A nanobody against a putative Se/S carrier protein-like domain

How does a binder grip a surface that is both oily and charged? The target is a putative Se/S carrier protein-like domain-containing protein from Bacillota, possibly a single domain of it. The site lies mostly on strands, where hydrophobic side chains sit near acidic and basic ones, and polar groups need partners if they are to be covered. All structures and binding effects here are inferred by computation, not observed.

Target sequence: MTYIATFFSHFGAIRYKKLCEQAGYAAKTMPVPRTLSSSCGTCVRCEGGYVAPTGVCAQEVDRIAEVRDGGYVFIYASEEA

Starting nanobody: QVQLVESGGGSVQAGGSLRLSCAASGSISSIYDVAWFRQAPGKGREGVAVIDSGPYIADAVKGRFTISQDNAKNTLYLQMNSLKPEDTAMYYCAAAERDKDGLVYLVPREFAYWGQGTQVTVSS

The predicted pose of the binder on its target:
Amino acid sequence: MTYIATFFSHFGAIRYKKLCEQAGYAAKTMPVPRTLSSSCGTCVRCEGGYVAPTGVCAQEVDRIAEVRDGGYVFIYASEEA
Amino acid sequence: QVQLVESGGGSVQAGGSLRLSCAASGSISSIYDVAWFRQAPGKGREGVAVIDSGPYIADAVKGRFTISQDNAKNTLYLQMNSLKPEDTAMYYCAAAERDKDGLVYLVPREFAYWGQGTQVTVSS
């Protein structure tokens, strides 16, 4: 399973990548795909499973989508607009 | 404006099956993403499944639940098989206007129209 997380700032990407790695998943930063809007141009791609944002990470994560054929299904969105 | 009414909830033993229905007051197939959510006591609403051009099933119920719709009857279905006690929740049907860029959401705040819910209780 592949997930892409977007963020309000680059610091969020750094933190969330580490959270994914601590959960045992492969994670990398990359440019946000054209079809997604983001305050930060960097996203995190996490392979293996979904990691719910917690603590300080929850303040930085904008949205998280599951990647599927032909698109994205968003399963998390921050309460912040 | 669309009105949604859920039905088909009830009590079953673990391993059992239920089929939930969601009747809509208008055509839902081309304008709306339609989804099932659930809420267990003391928890937030959790996405279960959404259908747009095809079905998406959340990981927690993948392989056990399926989502479908009958456009002639303006009805959305959730077939629930191999039910577990952790599936106990109030199940809600919800609709959102489709995103112009084709993005699909299974997040409660993106849905403007909600049914009243139908209770599903799974005993061990």
């Amino acid at each position: 399973m592949t997930y892409i997380a977007t963020f309000f700032s680059h610091f969020g990407a750094i933190r969330y990548k580490k959270l994914c790695e601590q959960a045992g998943y492969a994670a990398k930063t990359m440019p946000v795909p054209r079809t997604l809007s983001s305050s930060c141009g960097t996203c995190v791609r996490c392979e293996g499973g979904y990691v719910a944002p917690t603590g300080v990470c929850a303040q930085e994560v904008d949205r998280i989508a599951e990647v599927r054929d032909g698109g994205y299904v968003f399963i998390y969105a921050s309460e912040e607009a | 404006q669309v009105q949604l009414v859920e039905s088909g909830g009830g009590s079953v033993q673990a391993g059992g099956s239920l089929r939930l229905s969601c009747a809509a007051s208008g055509s839902i197939s081309s304008i709306y993403d339609v989804a099932w959510f659930r809420q267990a006591p003391g928890k937030g609403r959790e996405g279960v499944a959404v259908i747009d051009s095809g079905p998406y099933i959340a990981d927690a119920v993948k392989g056990r639940f399926t989502i479908s719709q009958d456009n002639a009857k303006n009805t959305l279905y959730l077939q629930m098989n191999s039910l577990k006690p952790e599936d106990t929740a109030m199940y809600y049907c919800a609709a959102a206007e489709r995103d112009k860029d084709g993005l699909v959401y299974l997040v409660p705040r993106e849905f403007a129209y909600w049914g009243q819910g139908t209770q599903v209780t799974v005993s061990s």

Numbering is sequential along each chain, not by an antibody scheme. At the start, the binder's CDR3 runs along the target's Val73 to Ser78, while CDR2 faces Glu66 and Arg68. Each mutant is made from and compared with the template, meaning the best design so far.

What does R109K do in CDR3? It improves predicted binding. Like the arginine before it, Lys109 hydrogen-bonds to the backbone of the target's Ser78, but it also rests against Ala77. The slimmer side chain may fit this loop more closely while keeping its charge. This mutant becomes the template.

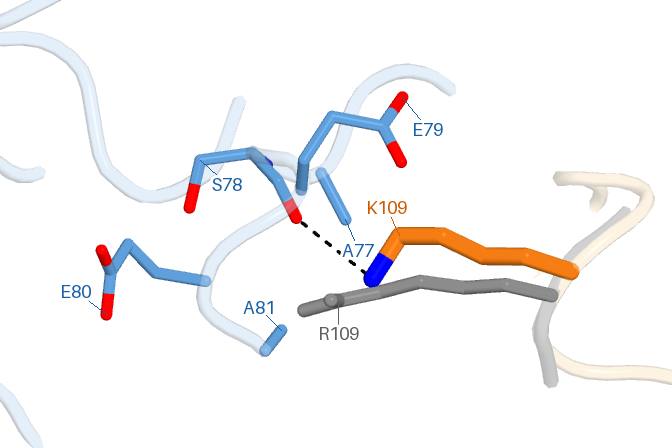
R109K beside target residues Ala77 to Ala81, with the old side chain in gray, the new one in orange and the target in blue. Here and below, any dashes link polar atoms that lie close in one sampled model; the text follows the consensus of the predictions, so the two can differ.

And G54S, in CDR2? The prediction is essentially unchanged. Gly54 only grazes the target's Arg68, and serine finds no lasting partner there for its hydroxyl. The template keeps glycine.

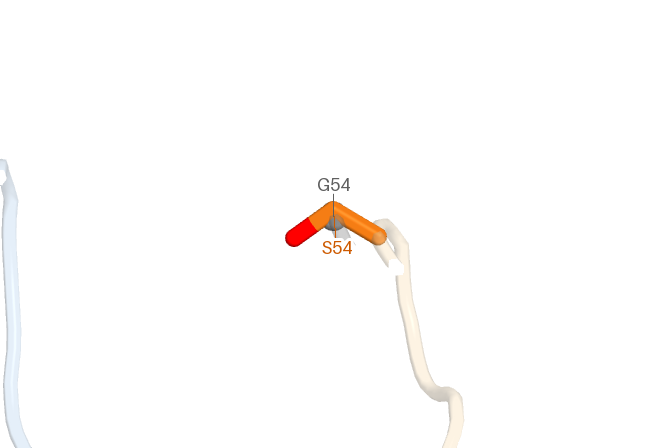
G54S, with no target residue near enough to draw.

How does D52E+Y56E+Y105H fare? It comes out far behind in the prediction. In the template, Asp52 forms a salt bridge with the target's Arg68, Tyr56 hydrogen-bonds to Glu66 and lies against Val73 and Ile75, and Tyr105 hydrogen-bonds to Arg63 while touching Phe74. The mutant cannot be placed reliably. An acid beside Glu66 is a plausible liability, but the three replacements cannot be judged separately.

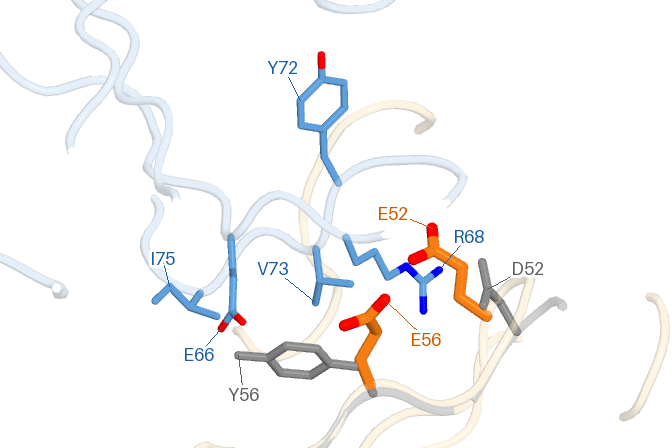
Y56E and D52E laid onto the template's pose, near the target's Glu66, Arg68, Val73 and Ile75.

What follows from L106D in CDR3? Predicted binding is greatly reduced. Leu106 makes a backbone-to-backbone hydrogen bond with the target's Phe74, and with aspartate the model finds no dependable binding arrangement. Aspartate has the same backbone groups, so that contact alone does not explain the loss. Leucine may help hold the loop in shape.

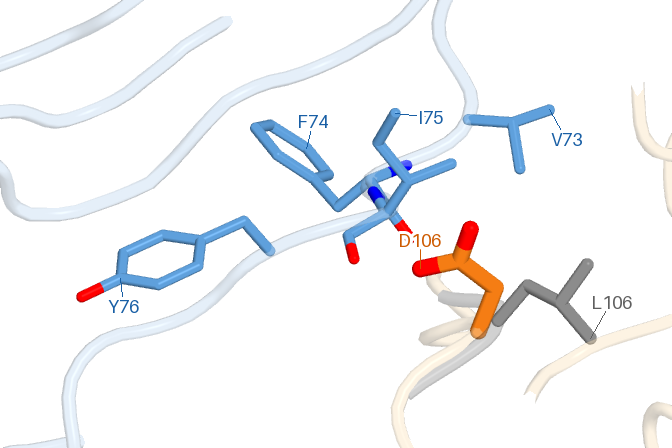
L106D laid onto the template's pose, by target residues Val73 to Tyr76.

What about I31K, in CDR1? It is level with the template by the score. Neither isoleucine nor lysine stays in touch with the target, so the added charge apparently has nothing to act on. It is not adopted.

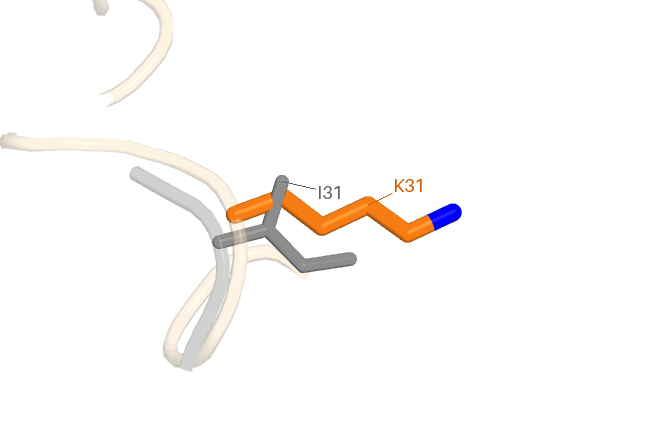
I31K, with no target residue in drawing range.

Where does V50G+Y56L+L103G land? It is computed to be highly unfavorable. The replacements trim Val50, which brushes the target's Val73, remove the Tyr56 hydroxyl that reaches Glu66, and strip away the Leu103 side chain that lies on Phe74. No convincing pose remains, and the loss may come from any of them.

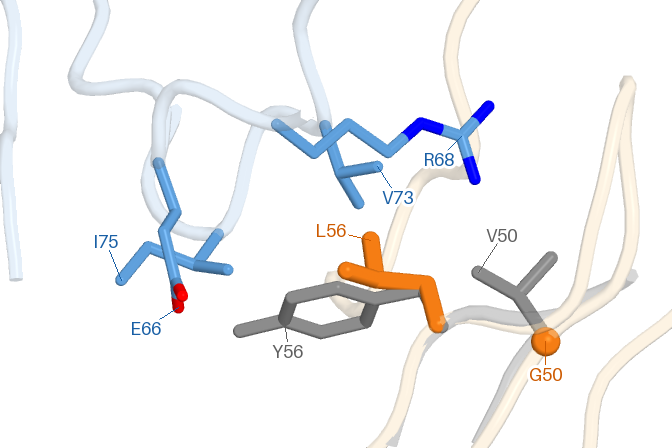
Y56L and V50G laid onto the template's pose, near the target's Glu66, Arg68, Val73 and Ile75.

What does Y56L do alone? It too is far inferior by the score, and its placement is uncertain. Leucine is hydrophobic, but it has neither tyrosine's flat ring to cover the target's Val73 and Ile75 nor a hydroxyl for Glu66. This replacement could by itself account for the previous result.

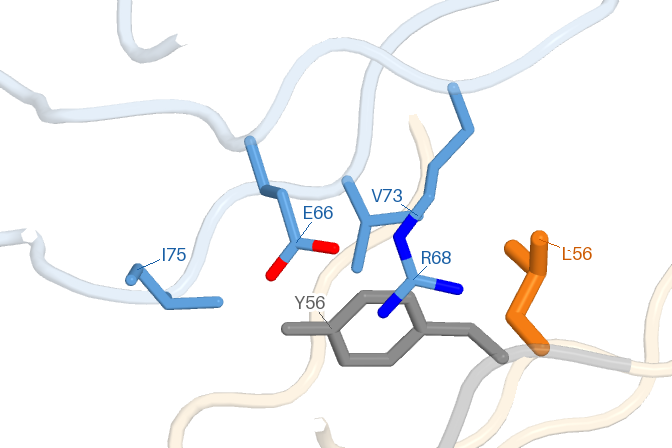
Y56L among the target's Glu66, Arg68, Val73 and Ile75.

How does L106Y compare? It falls far behind in the prediction. The backbone pairing of Leu106 with the target's Phe74 gives way to an unresolved pose. Since a small acid and a large aromatic both fare badly, the position probably needs leucine's shape as well as its nonpolar character.

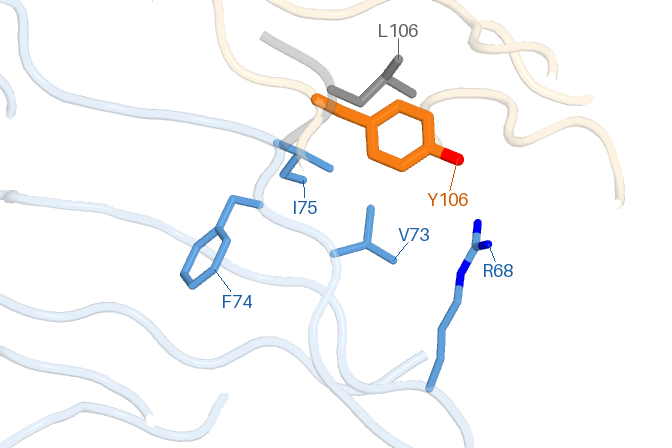
L106Y near the target's Arg68, Val73, Phe74 and Ile75.

And Y56V? Predicted binding is sharply reduced, again without a trustworthy pose. Valine is shorter than leucine and equally unable to hydrogen-bond to the target's Glu66. Together the two mutants suggest that an aliphatic side chain cannot stand in for tyrosine here.

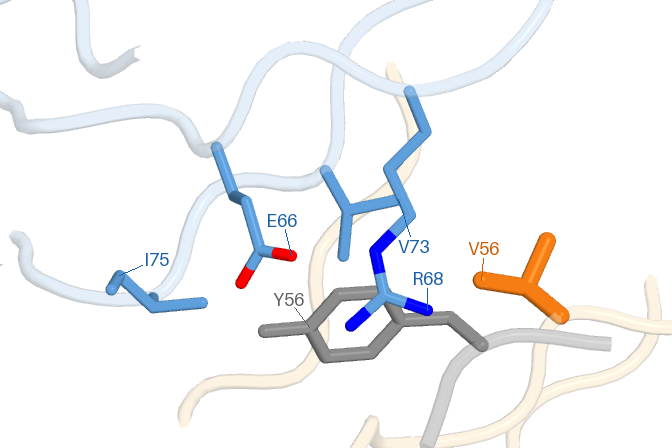
Y56V with the target's Glu66, Arg68, Val73 and Ile75.

What is the effect of E110D in CDR3? It is computed to be favorable. Glu110 has no stable contact, whereas Asp110 forms a salt bridge with the target's Arg63, perhaps because the shorter side chain positions its carboxylate better. The binder's Leu103 now also reaches Leu36, and Val104 gains a backbone hydrogen bond with Tyr72. These gains appear to outweigh the loss of the Tyr105 hydrogen bond to Arg63 and the approach of the positive Lys109 to that arginine. Asp110 joins the template.

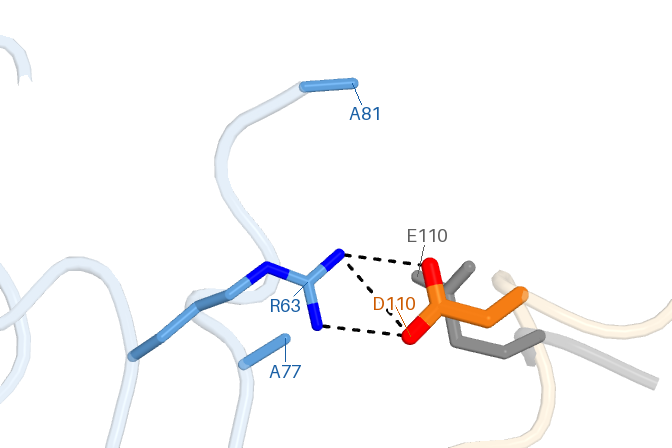
E110D with the target's Arg63, Ala77 and Ala81.

What comes of V34M+G54S+I57Y? It is superior by the score, and all three replacements are carried forward. Ser54 gives up glycine's slight touch on the target's Arg68, while positions 34 in CDR1 and 57 in CDR2 have no steady contact before or after. The contacts do not explain the gain. G54S alone was neutral on an earlier template, but that does not show which replacement matters now.

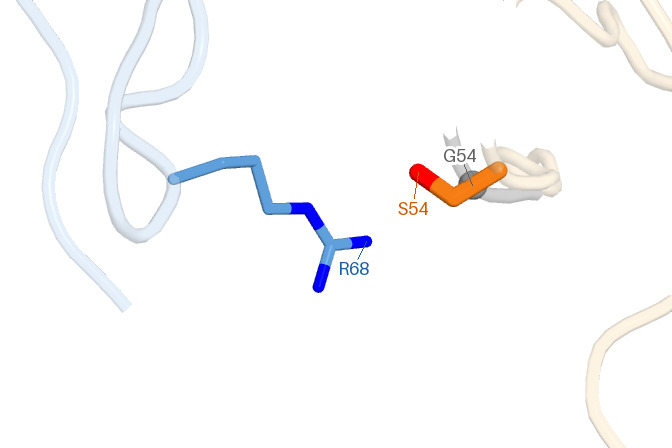
G54S near the target's Arg68.

How does S53D+L103G+D110E rank? It is far inferior by the score. Position 53 stays clear of the target. Leu103 lies against the target's Leu36, Tyr72 and Phe74, whereas glycine scarcely reaches the two rings. Glu110 loses the salt bridge to Arg63, although Tyr105 recovers its hydrogen bond there and Asp59 touches Met1. Lost packing and lost charge pairing probably both contribute.

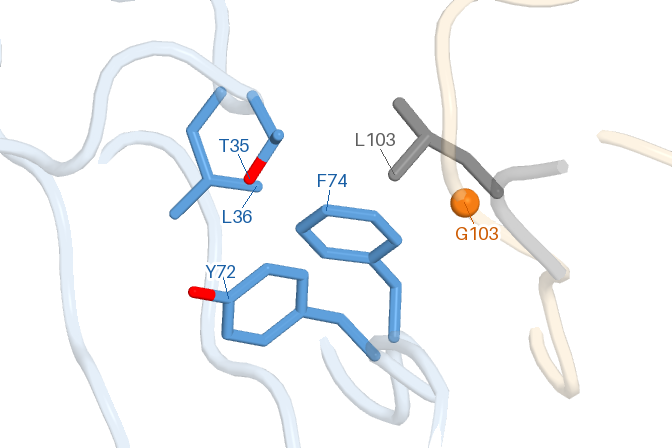
L103G with the target's Thr35, Leu36, Tyr72 and Phe74.

What does D52G+S53D+A96R bring? It comes out ahead in the prediction and becomes the template. None of these positions, two in CDR2 and one in CDR3, has a lasting target contact before or after; Asp52 has already lost its original salt bridge with Arg68. An indirect effect on loop shape is possible, but the contacts offer no explanation.

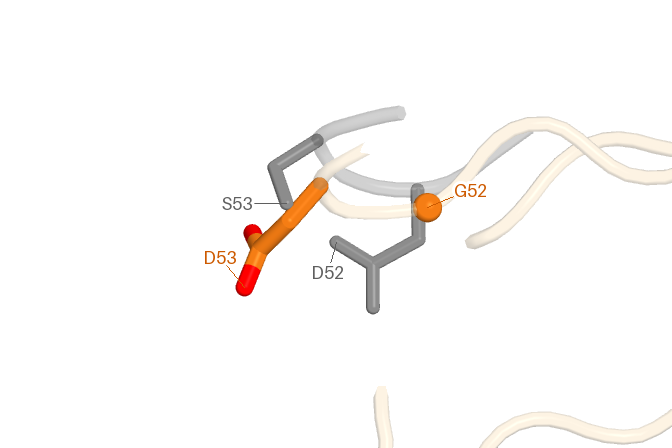
D52G and S53D, with no target residue close enough to show.

What happens with Y56E+L103M+D110T? Predicted binding is much reduced. Glu56 forms a salt bridge with the target's Arg68 but gives up tyrosine's contacts with Glu66 and Ile75. Met103 keeps Leu36 and Phe74 but not Tyr72, and Thr110 no longer pairs with Arg63. The binder's Tyr57 takes over the backbone bond to Arg68 from Pro55, and Val104 loses its hold on Tyr72 and Val73. Like charges also approach, the binder's Asp59 near Glu66 and its Lys62 near Arg68. The new salt bridge seems a poor trade for such broad disruption.

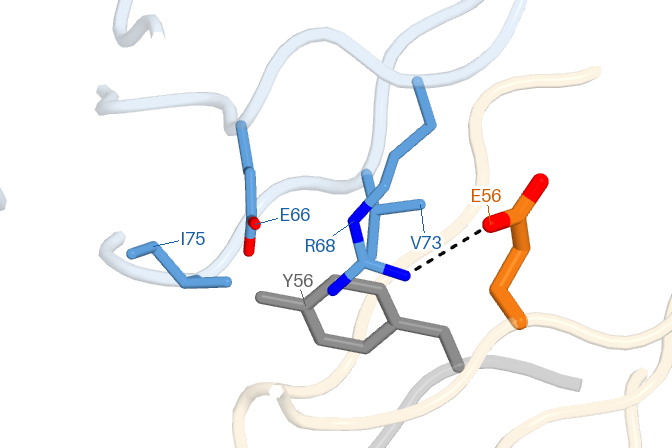
Y56E near the target's Glu66, Arg68, Val73 and Ile75.

How does D59N+Y105L+D110K perform? It trails far behind in the prediction, with no reliable placement. Asp59 only skims the target's Tyr3, but Tyr105 lies against Arg63 and Phe74, and Asp110 pairs with Arg63. Lysine would face that arginine with a like charge, a likely cost, though it is not tested alone.

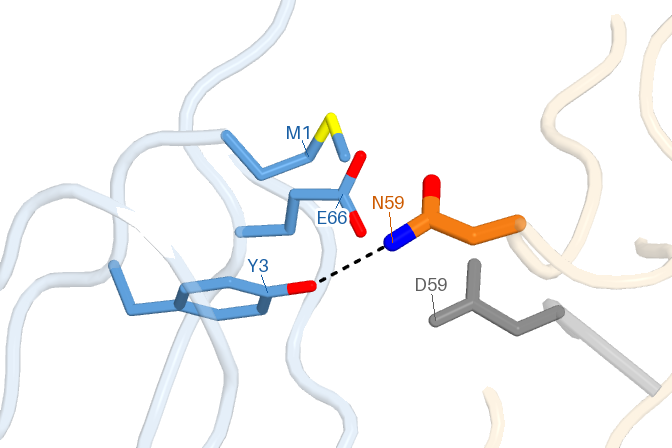
D59N with the target's Met1, Tyr3 and Glu66.

And Y56F+V104Y+L106Y? This mutant is computed to be strongly unfavorable, and its pose is in doubt. Phe56 lacks the hydroxyl for the target's Glu66, and bulky rings replace Val104 and Leu106, whose backbones pair with the Tyr72 to Phe74 stretch. Because L106Y is already damaging alone, the result says little about the other two replacements.

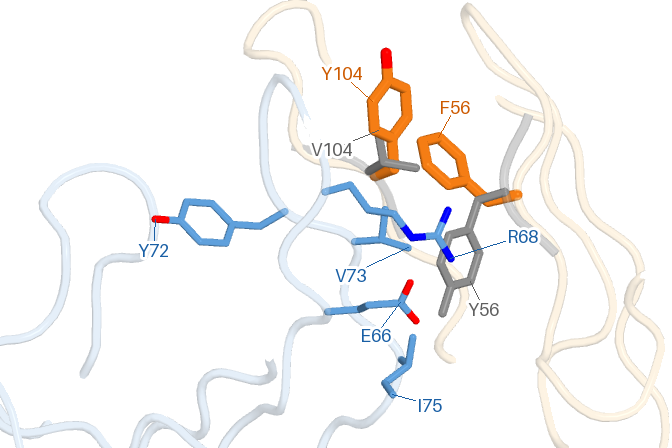
Y56F and V104Y near the target's Glu66, Arg68, Tyr72, Val73 and Ile75.

Where does P55W+V107N+D110F stand? Predicted binding drops steeply, and no credible pose emerges. In the template, Pro55 makes a backbone hydrogen bond to the target's Arg68, Val107 nestles against Ile75 and Tyr76, and Asp110 pairs with Arg63. Added bulk, a polar amide on a hydrophobic patch and a missing charge could each be responsible.

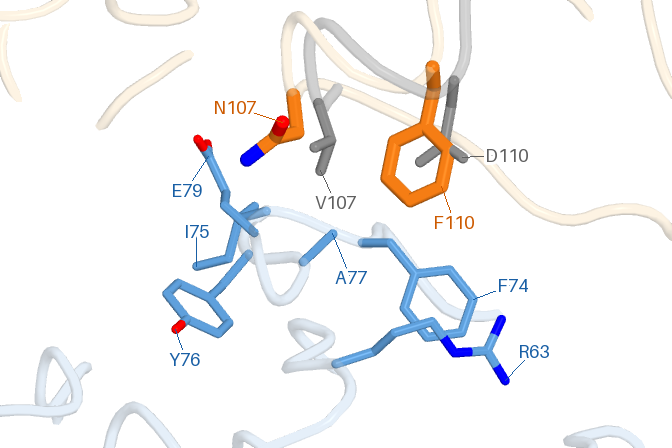
V107N and D110F near the target's Arg63, Phe74, Ile75 and Tyr76.

What does P55L+L103Y+Y105F change? It is inferior by the score, though the contacts largely persist. Leu55 keeps the backbone bond to the target's Arg68, and Phe105 still lies on Arg63 and Phe74. Tyr103 retains leucine's packing and adds a hydrogen bond to the backbone of Thr35. These contacts do not account for the decline, and they show that an extra hydrogen bond is no guarantee of a higher rank.

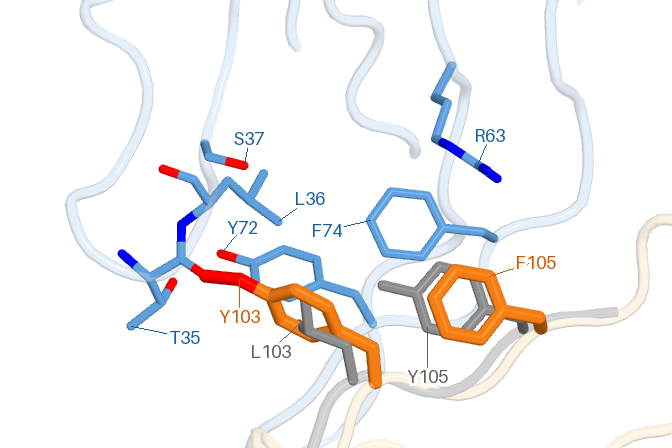
L103Y and Y105F with the target's Thr35, Leu36, Arg63, Tyr72 and Phe74.

Which design is best overall? It carries V34M+D52G+S53D+G54S+I57Y+A96R+R109K+E110D. It comes out far ahead of the starting nanobody in the prediction, and its interface is modelled with confidence.

Final nanobody: QVQLVESGGGSVQAGGSLRLSCAASGSISSIYDMAWFRQAPGKGREGVAVIGDSPYYADAVKGRFTISQDNAKNTLYLQMNSLKPEDTAMYYCAARERDKDGLVYLVPKDFAYWGQGTQVTVSS

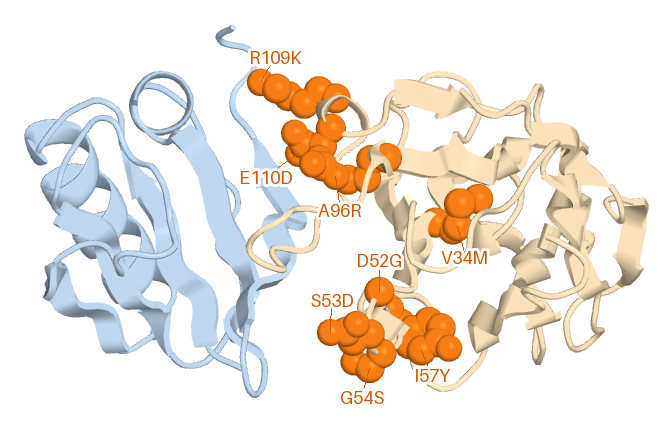
The final complex, with the target in pale blue, the binder in pale orange and side chains that differ from the start as orange spheres.

What does this target want from a binder? The predictions favor a CDR3 that pairs with its strand, backbone to backbone: Val104 with the target's Tyr72 and Phe74, and Leu106 with Phe74. Hydrophobic side chains flank that pairing, with Leu103 on Leu36, Tyr72 and Phe74, the Tyr105 ring on Arg63 and Phe74, and Val107 on Ile75 and Tyr76. In CDR2, Pro55 supplies a backbone bond to Arg68, and position 56 favors tyrosine, which both covers Val73 and Ile75 and hydrogen-bonds to Glu66. Further along CDR3, the predictions prefer lysine at 109, against Ala77 and bonded to the backbone of Ser78 and Glu80, and the shorter acid, aspartate, at 110 opposite Arg63.

They argue most directly against leucine or valine at binder position 56 and aspartate or tyrosine at 106. Glutamate at 56, glycine at 103 and a non-acidic residue at 110 also look unfavorable, although that evidence comes only from combined replacements.